The starting design was a 112-residue nanobody directed against a DUF7832 domain-containing protein.

Target sequence: MFEVIVYDKAKYHYDGDFPKDLSIDQAFVHTGMFLGWIIDNDLFSEEFEEDIEVEIQKFKSREVTGTQIYMECDGVFSNDMLNDEGNEFAQDYFDFENGLYLDDYEETFPEAKDVYDVKDSWENYEKIKKVIQKRNLDWMNQR

Starting design: EVQLVESGGGLVQAGGSLRLSCVASGITSRLVFMAWYRQPPGNERDWVATIFHRYTYEADSVKGRFTVSRDNAKNTLYLQMNSLEPEDTATYYCWDIFRDIWGQGTLVTVSS

In silico complex, binder last:
Amino acid sequence: MFEVIVYDKAKYHYDGDFPKDLSIDQAFVHTGMFLGWIIDNDLFSEEFEEDIEVEIQKFKSREVTGTQIYMECDGVFSNDMLNDEGNEFAQDYFDFENGLYLDDYEETFPEAKDVYDVKDSWENYEKIKKVIQKRNLDWMNQR
Amino acid sequence: EVQLVESGGGLVQAGGSLRLSCVASGITSRLVFMAWYRQPPGNERDWVATIFHRYTYEADSVKGRFTVSRDNAKNTLYLQMNSLEPEDTATYYCWDIFRDIWGQGTLVTVSS
Repeated sequence: MFEVIVYDKAKYHYDGDFPKDLSIDQAFVHTGMFLGWIIDNDLFSEEFEEDIEVEIQKFKSREVTGTQIYMECDGVFSNDMLNDEGNEFAQDYFDFENGLYLDDYEETFPEAKDVYDVKDSWENYEKIKKVIQKRNLDWMNQR
Repeated sequence: EVQLVESGGGLVQAGGSLRLSCVASGITSRLVFMAWYRQPPGNERDWVATIFHRYTYEADSVKGRFTVSRDNAKNTLYLQMNSLEPEDTATYYCWDIFRDIWGQGTLVTVSS
């Protein structure tokens, strides 16, 4: 029996407590960056690929960001979007309660006032992508 | 069975202070995404403050007077309330956003 695991919802962030000087779109960025890395490494599920194949190709050609794809997913990031390897890594690393992703994200963007204050740009994606890649390699070597 | 239990409410005169506690039981991981809400008598539940990761956010009506904080070693969320006003009278609830679990509430009454 597979249990559905929701890693994040953008709605958790923008309902009732979001910084007034930021676009609601900024609630999607931190998870959208991780989804972008998932896509660059082909760690998505077959079902996800079938649902958003065009968007995946647009991401790989850098026409749309991982944030924009996350918005197309209604701001829900869950285990049915990832393959088995992707889920194992996400549960150990991305999970906000057990993993280090938020700590790494903050360290990568020390000028940001909080997690929501990071611009959705390819420059910023490349910064966090390098961090995620190193964590993934370390994680694989320790398995 | 995760449970949240608020405490620290009571009757206080305007200008006074109270500290509310919310103790989480049945949780073995750190508390990352927690909030305080309040329900004034006869009104809807209103957002007061949120803590996410190491960042805090307060409603404009309480900014500068209320401070949310967390002690993960004790699995406890705090709300420090200073310069209390009669309009702060409400039942205060803590909420674990990821688990969608609410406490039972603690009543704060601020007399003029």

Residues are numbered sequentially along each chain, not by an antibody scheme. The structures and all effects on binding came from prediction, so they are plausible estimates rather than measurements.

The binder's CDR1 and CDR3 converged on target Phe96 and Glu97, with CDR3 also covering target Tyr12. In CDR2, Phe52 lay among target His13, Phe96, Leu102, Val115 and Tyr116, while His53, Arg54 and Tyr55 met an acidic helix at target Glu106. Binder Trp47 and Thr50 reached the target loop around Asp17.

## Mutant 1: position 57

The substitution p.Tyr57Gly removed a CDR2 ring that packed against target Pro19, Asp114 and Tyr116 and hydrogen-bonded to Asp114. Computed binding was essentially unchanged, and the parent sequence was kept. Glycine made no lasting contact, but binder Tyr55 took over Pro19 and Tyr116, which may have compensated.

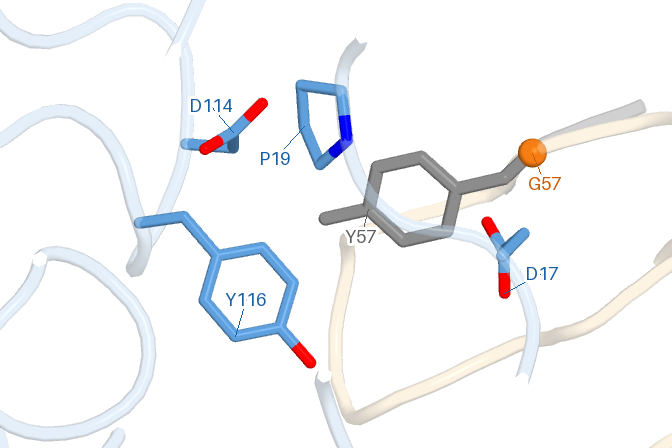
The p.Tyr57Gly site, with the old side chain in gray, the new residue in orange, and target Asp17, Pro19, Asp114 and Tyr116 in blue. Here and below, any dashes link polar atoms that lie close in one sampled model; the discussion ignores those that don't recur across predictions.

## Mutant 2: position 57

In p.Tyr57Lys, a flexible cation replaced the same ring. The predicted effect was neutral, so tyrosine stayed. Lysine only grazed target residues 17 to 20, forming no salt bridge, and binder Tyr55 again filled in.

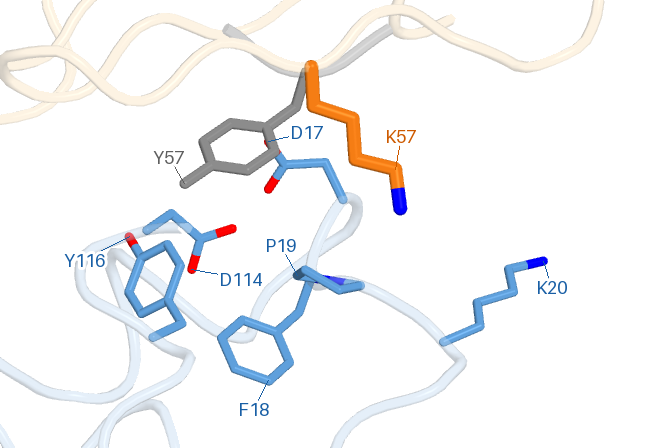
The p.Tyr57Lys site with target Asp17, Pro19, Lys20 and Asp114.

## Mutant 3: positions 29, 30 and 98

This mutant combined p.Ser29Gly, p.Arg30Trp and p.Phe98Trp. All three original residues touched target Glu97. Arg30 also hydrogen-bonded to the target backbone at Phe96, Glu97 and Gly99 and paired with Asp103, while Phe98 covered target Tyr12 and Phe96. The calculation strongly disfavored the mutant, and it could not be placed reliably on the target. Losing arginine's polar network was a plausible cause, though not an isolated one.

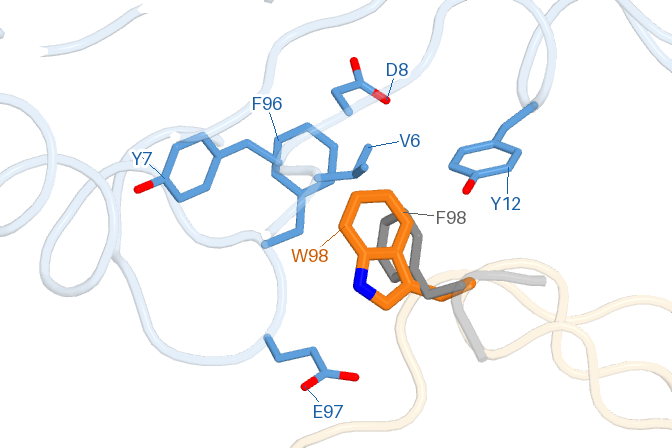
The p.Phe98Trp site with target Tyr12, Phe96 and Glu97.

## Mutant 4: position 55

The CDR2 substitution p.Tyr55Trp enlarged a ring that lay against target Glu106 and Asp114 and hydrogen-bonded to Glu106. Computed binding went up, and this became the parent sequence. Tryptophan gave up the hydrogen bond but added packing on target Val115, suggesting that broad nonpolar coverage mattered more here than the hydroxyl.

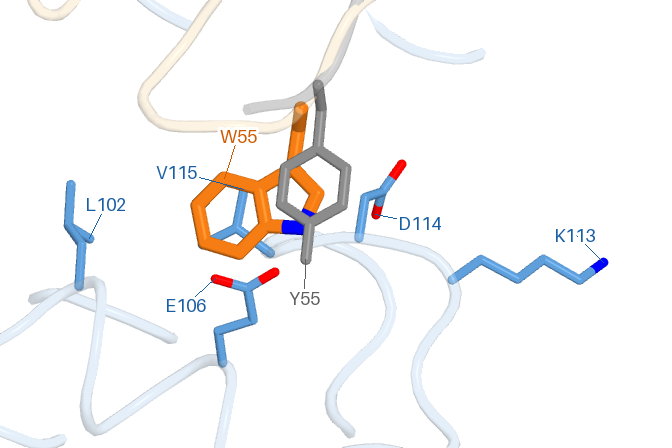
The p.Tyr55Trp site with target Glu106, Asp114 and Val115.

## Mutant 5: position 32

Val32 of CDR1, which rested on target Phe96 and Glu97, underwent p.Val32Tyr. The predicted effect was strongly negative. Tyrosine additionally reached target Leu102, but binder Arg30 lost its packing on Glu97, so the larger ring may have crowded its neighbor.

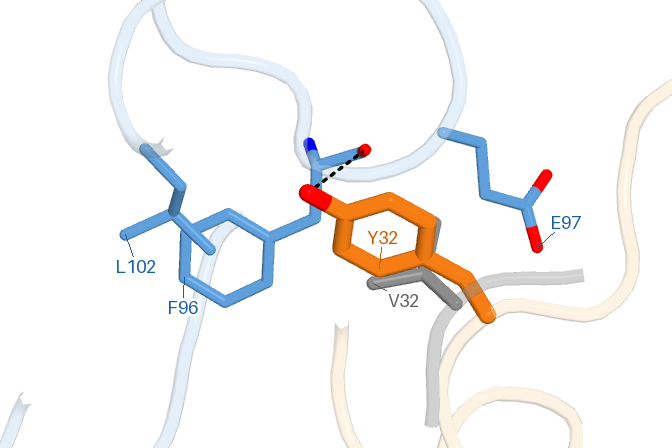
The p.Val32Tyr site with target Phe96, Glu97 and Leu102.

## Mutant 6: position 52

With p.Phe52Glu, a carboxylate replaced the ring nestled among target His13, Phe96, Leu102 and Val115. This was expected to reduce affinity sharply, and no dependable binding mode emerged. Burying a charge in this largely hydrophobic site was probably costly.

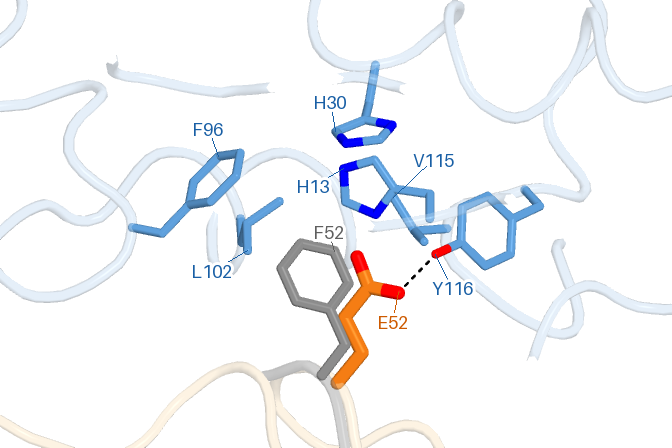
The p.Phe52Glu site with target His13, Phe96, Leu102 and Val115.

## Mutant 7: positions 29, 55 and 99

Here p.Ser29Phe and p.Arg99Lys altered a hydrogen bond donor and a salt bridge partner of target Glu97, and p.Trp55Tyr shrank the ring on target Glu106, Asp114 and Val115. Computed binding fell steeply. Lysine preserved the bridge, but Phe29 merely brushed target Asn98, Tyr55 left Val115, and binder Arg54 lost its pairing with target Asp103. Several losses may have added up.

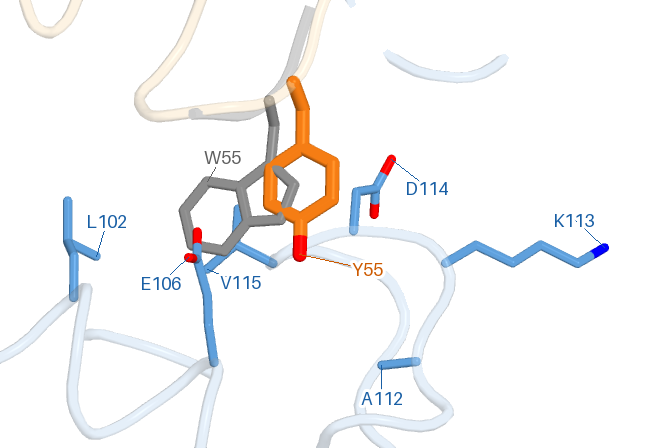
The p.Trp55Tyr site with target Glu106, Lys113, Asp114 and Val115.

## Mutant 8: positions 32, 57 and 99

The substitutions p.Val32Gln, p.Tyr57Asn and p.Arg99Asn put amides at sites facing target Phe96 and Glu97, Asp114 and Tyr116, and Glu97, respectively. The calculation disfavored the combination. Gln32 kept valine's contacts, but Asn57 scarcely reached Asp114 and Asn99 lost the salt bridge. The shorter side chains probably fell short of their partners.

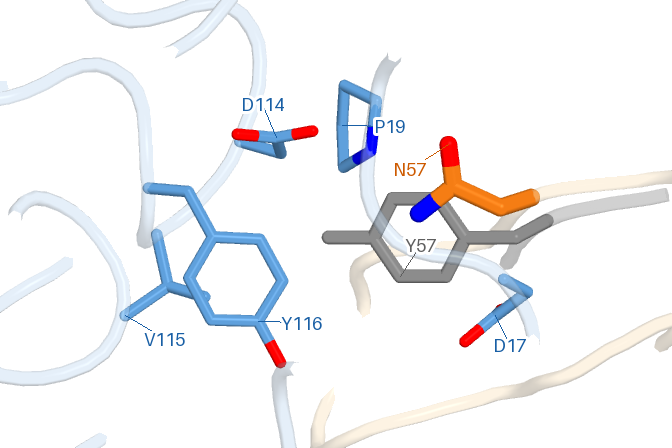
The p.Tyr57Asn site with target Asp114 and Tyr116.

## Mutant 9: positions 30, 52 and 57

Together, p.Arg30Ala, p.Phe52Trp and p.Tyr57Glu changed the residue gripping the target's Phe96 loop, the ring in its hydrophobic site, and the ring on its Asp114 and Tyr116. The predicted effect was severely negative, leaving no credible pose. Lost hydrogen bonds, crowding and charge repulsion were all possible causes.

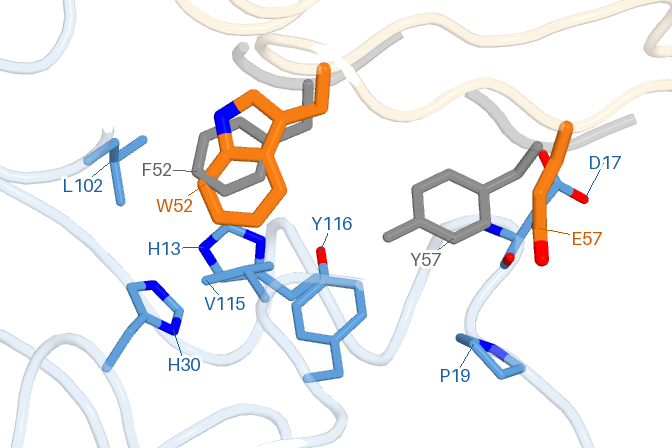
The p.Phe52Trp and p.Tyr57Glu sites with target His13, Asp17, Leu102, Val115 and Tyr116.

## Mutant 10: positions 29, 33 and 57

This mutant carried p.Ser29Asn beside target Glu97, p.Phe33Leu over target Tyr12 and His13, and p.Tyr57Val at target Asp114 and Tyr116. Computed binding went down. Asn29 lost the hydrogen bond, Leu33 retained only Tyr12, and Val57 just skimmed target Asp17. Each site gave something up, so none could be singled out.

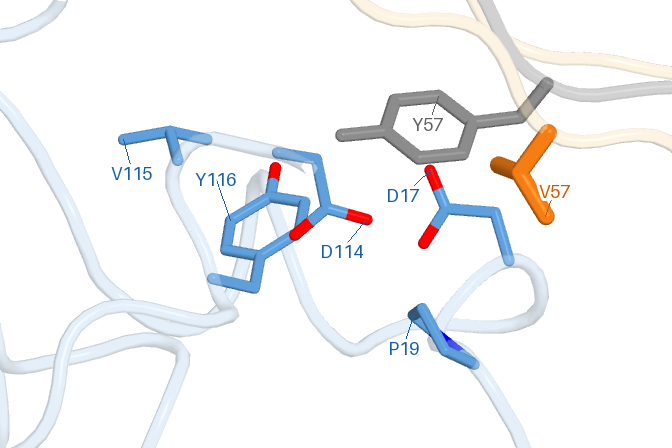
The p.Tyr57Val site with target Asp17, Asp114 and Tyr116.

## Mutant 11: position 57

The substitution p.Tyr57Arg exchanged the ring on target Asp114 and Tyr116 for a guanidinium group. It was expected to enhance affinity and was carried forward. Arginine formed salt bridges with target Asp17 and Asp114, hydrogen-bonded to the Asp17 backbone, and packed on Pro19 and Tyr116. Its flat, multidentate tip may have spanned the two loops in a way lysine had not.

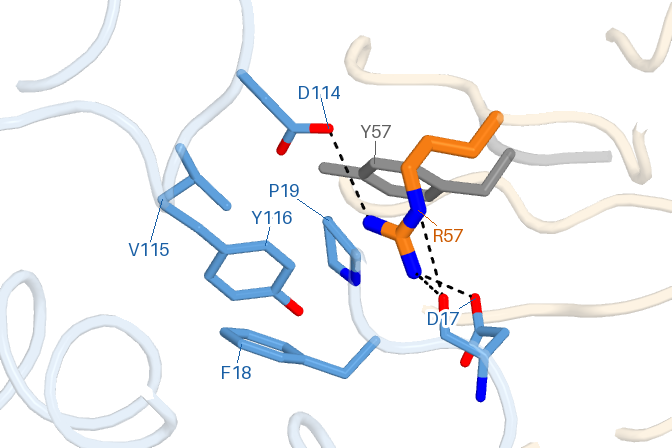
The p.Tyr57Arg site with target Asp17, Pro19, Asp114 and Tyr116.

## Mutant 12: position 32

In the new parent sequence, p.Val32Tyr again replaced the valine on target Phe96 and Glu97. Computed binding dropped sharply. Tyrosine reached target Leu102 and hydrogen-bonded to the Phe96 backbone, while binder Arg30 lost its own bond to that backbone. Once more, the added contacts seemed to come at Arg30's expense.

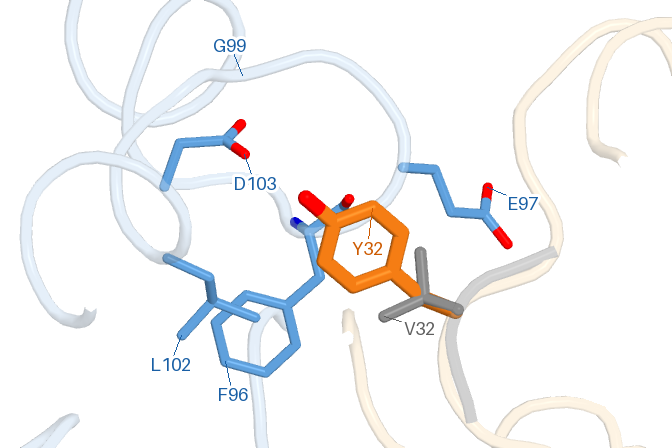
The p.Val32Tyr site with target Phe96, Glu97 and Leu102.

## Mutant 13: position 55

Trp55, now touching target Leu102, Tyr105, Glu106, Asp114 and Val115, was reverted by p.Trp55Tyr alone. The predicted effect was negative. Tyrosine picked up target Lys113 but released Leu102 and Tyr105, and binder His53 switched its hydrogen bond from target Glu106 to Asp103. The smaller ring apparently covered the helix less well.

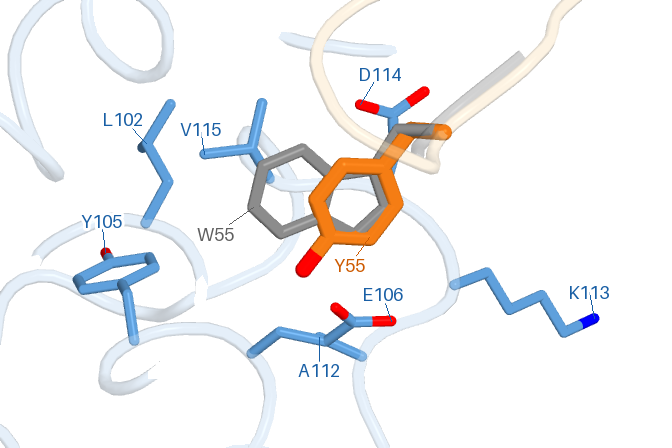
The p.Trp55Tyr site with target Leu102, Tyr105, Glu106, Asp114 and Val115.

## Mutant 14: position 57

The substitution p.Arg57Thr shortened the side chain linking target Asp17 and Asp114. The calculation disfavored it. Threonine held no persistent contact, presumably being too short to reach either loop.

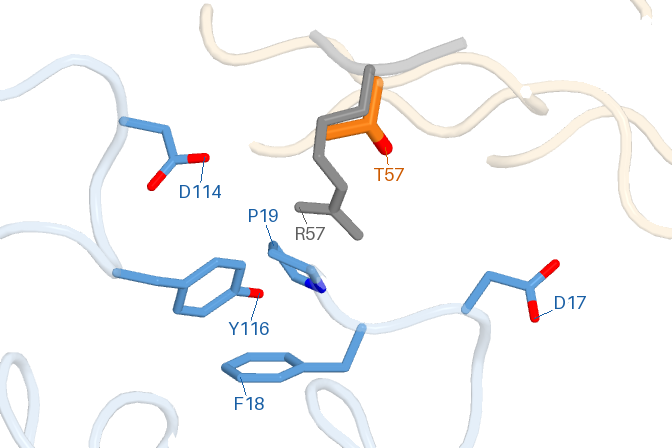
The p.Arg57Thr site with target Asp17, Pro19, Asp114 and Tyr116.

## Mutant 15: position 29

In p.Ser29Ile, a branched hydrocarbon replaced the CDR1 serine that hydrogen-bonded to target Glu97. This was expected to reduce affinity. Isoleucine did not engage the target, binder Arg30 lost its bond to the target Phe96 backbone, and binder Arg57 its bridge to target Asp114. The hydroxyl may have helped to seat the whole binder.

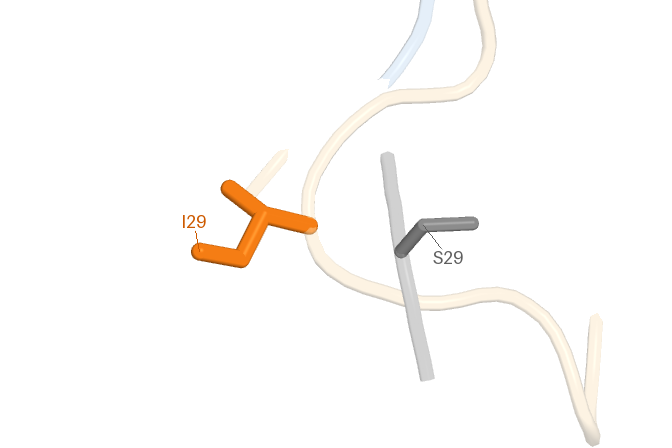
The p.Ser29Ile site, with the old binder laid onto the new pose and no target residue near enough to draw.

## Mutant 16: positions 57, 58 and 98

This mutant joined p.Arg57Trp, at the link between target Asp17 and Asp114, with p.Glu58Tyr, which had no stable target contact, and p.Phe98Met, on target Tyr12 and Phe96. The calculation favored it, and all three substitutions entered the parent sequence. Trp57 hydrogen-bonded to target Asp114 and packed on it, Val115 and Tyr116. Met98 kept phenylalanine's partners, and Tyr58 stayed off the target. Aromatic packing or removal of an acid near an acidic target may have helped, but the contributions were not separated.

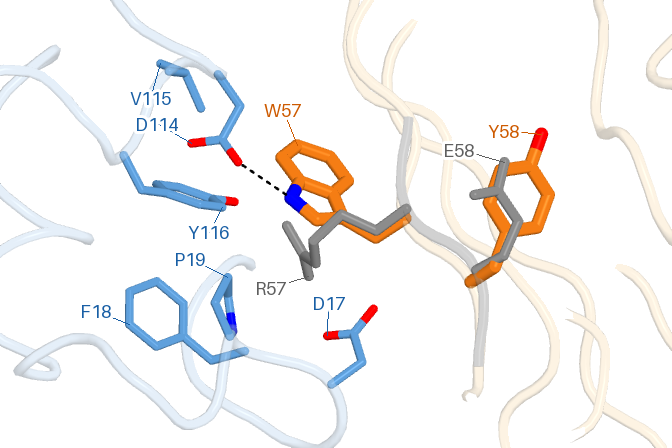
The p.Arg57Trp and p.Glu58Tyr sites with target Asp17, Asp114, Val115 and Tyr116.

## Mutant 17: position 55

The reversion p.Trp55Tyr was tested in this background, where tryptophan lay on target Glu106, Asp114 and Val115. Computed binding went down, and tryptophan was retained. Tyrosine kept these partners and added target Lys113, so the contacts alone did not explain the decline.

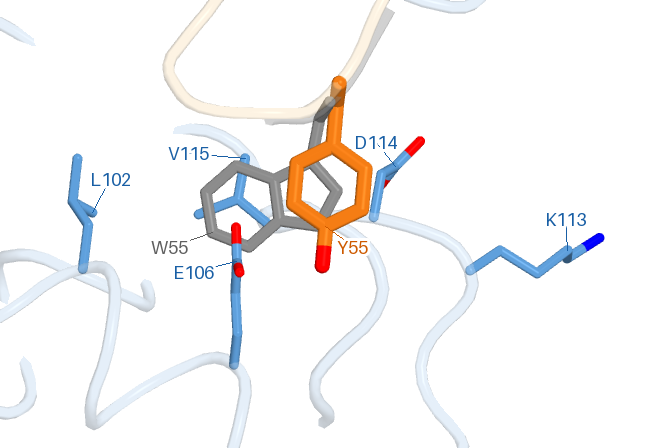
The p.Trp55Tyr site with target Glu106, Lys113, Asp114 and Val115.

## Final design and target preferences

The best design was mutant 16, which differed from the start by p.Tyr55Trp, p.Tyr57Trp, p.Glu58Tyr and p.Phe98Met. Its interface was modelled with confidence, and its predicted binding was far better than that of the starting design.

Final sequence: EVQLVESGGGLVQAGGSLRLSCVASGITSRLVFMAWYRQPPGNERDWVATIFHRWTWYADSVKGRFTVSRDNAKNTLYLQMNSLEPEDTATYYCWDIMRDIWGQGTLVTVSS

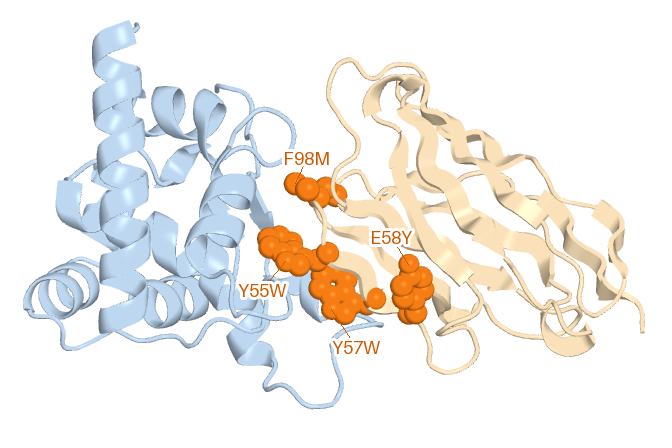
The final complex, with the target in pale blue, the binder in pale orange and the substituted side chains as orange spheres.

The predictions favored a binder that combined large CDR2 rings with polar contacts to the target's acids. Binder position 52 suited phenylalanine in the site around target Phe96, Leu102 and Val115, and position 55 consistently preferred tryptophan to tyrosine. Position 57 did best with a long, flat side chain reaching target Asp114 and Tyr116: arginine, or tryptophan alongside Tyr58 and Met98.

Around target Glu97, the calculation favored a small hydrogen bond donor at binder position 29 and compact valine at 32. Binder Arg30 and Arg99 on that loop, His53 and Arg54 at target Asp103 and Glu106, and Phe33, Ile97 and Met98 over target Tyr12 completed the main interface, although none was tested singly. The changes to avoid, by these predictions, were an acid at binder position 52, a bulky ring at 32, a hydrophobic residue at 29, and probably loss of Arg30.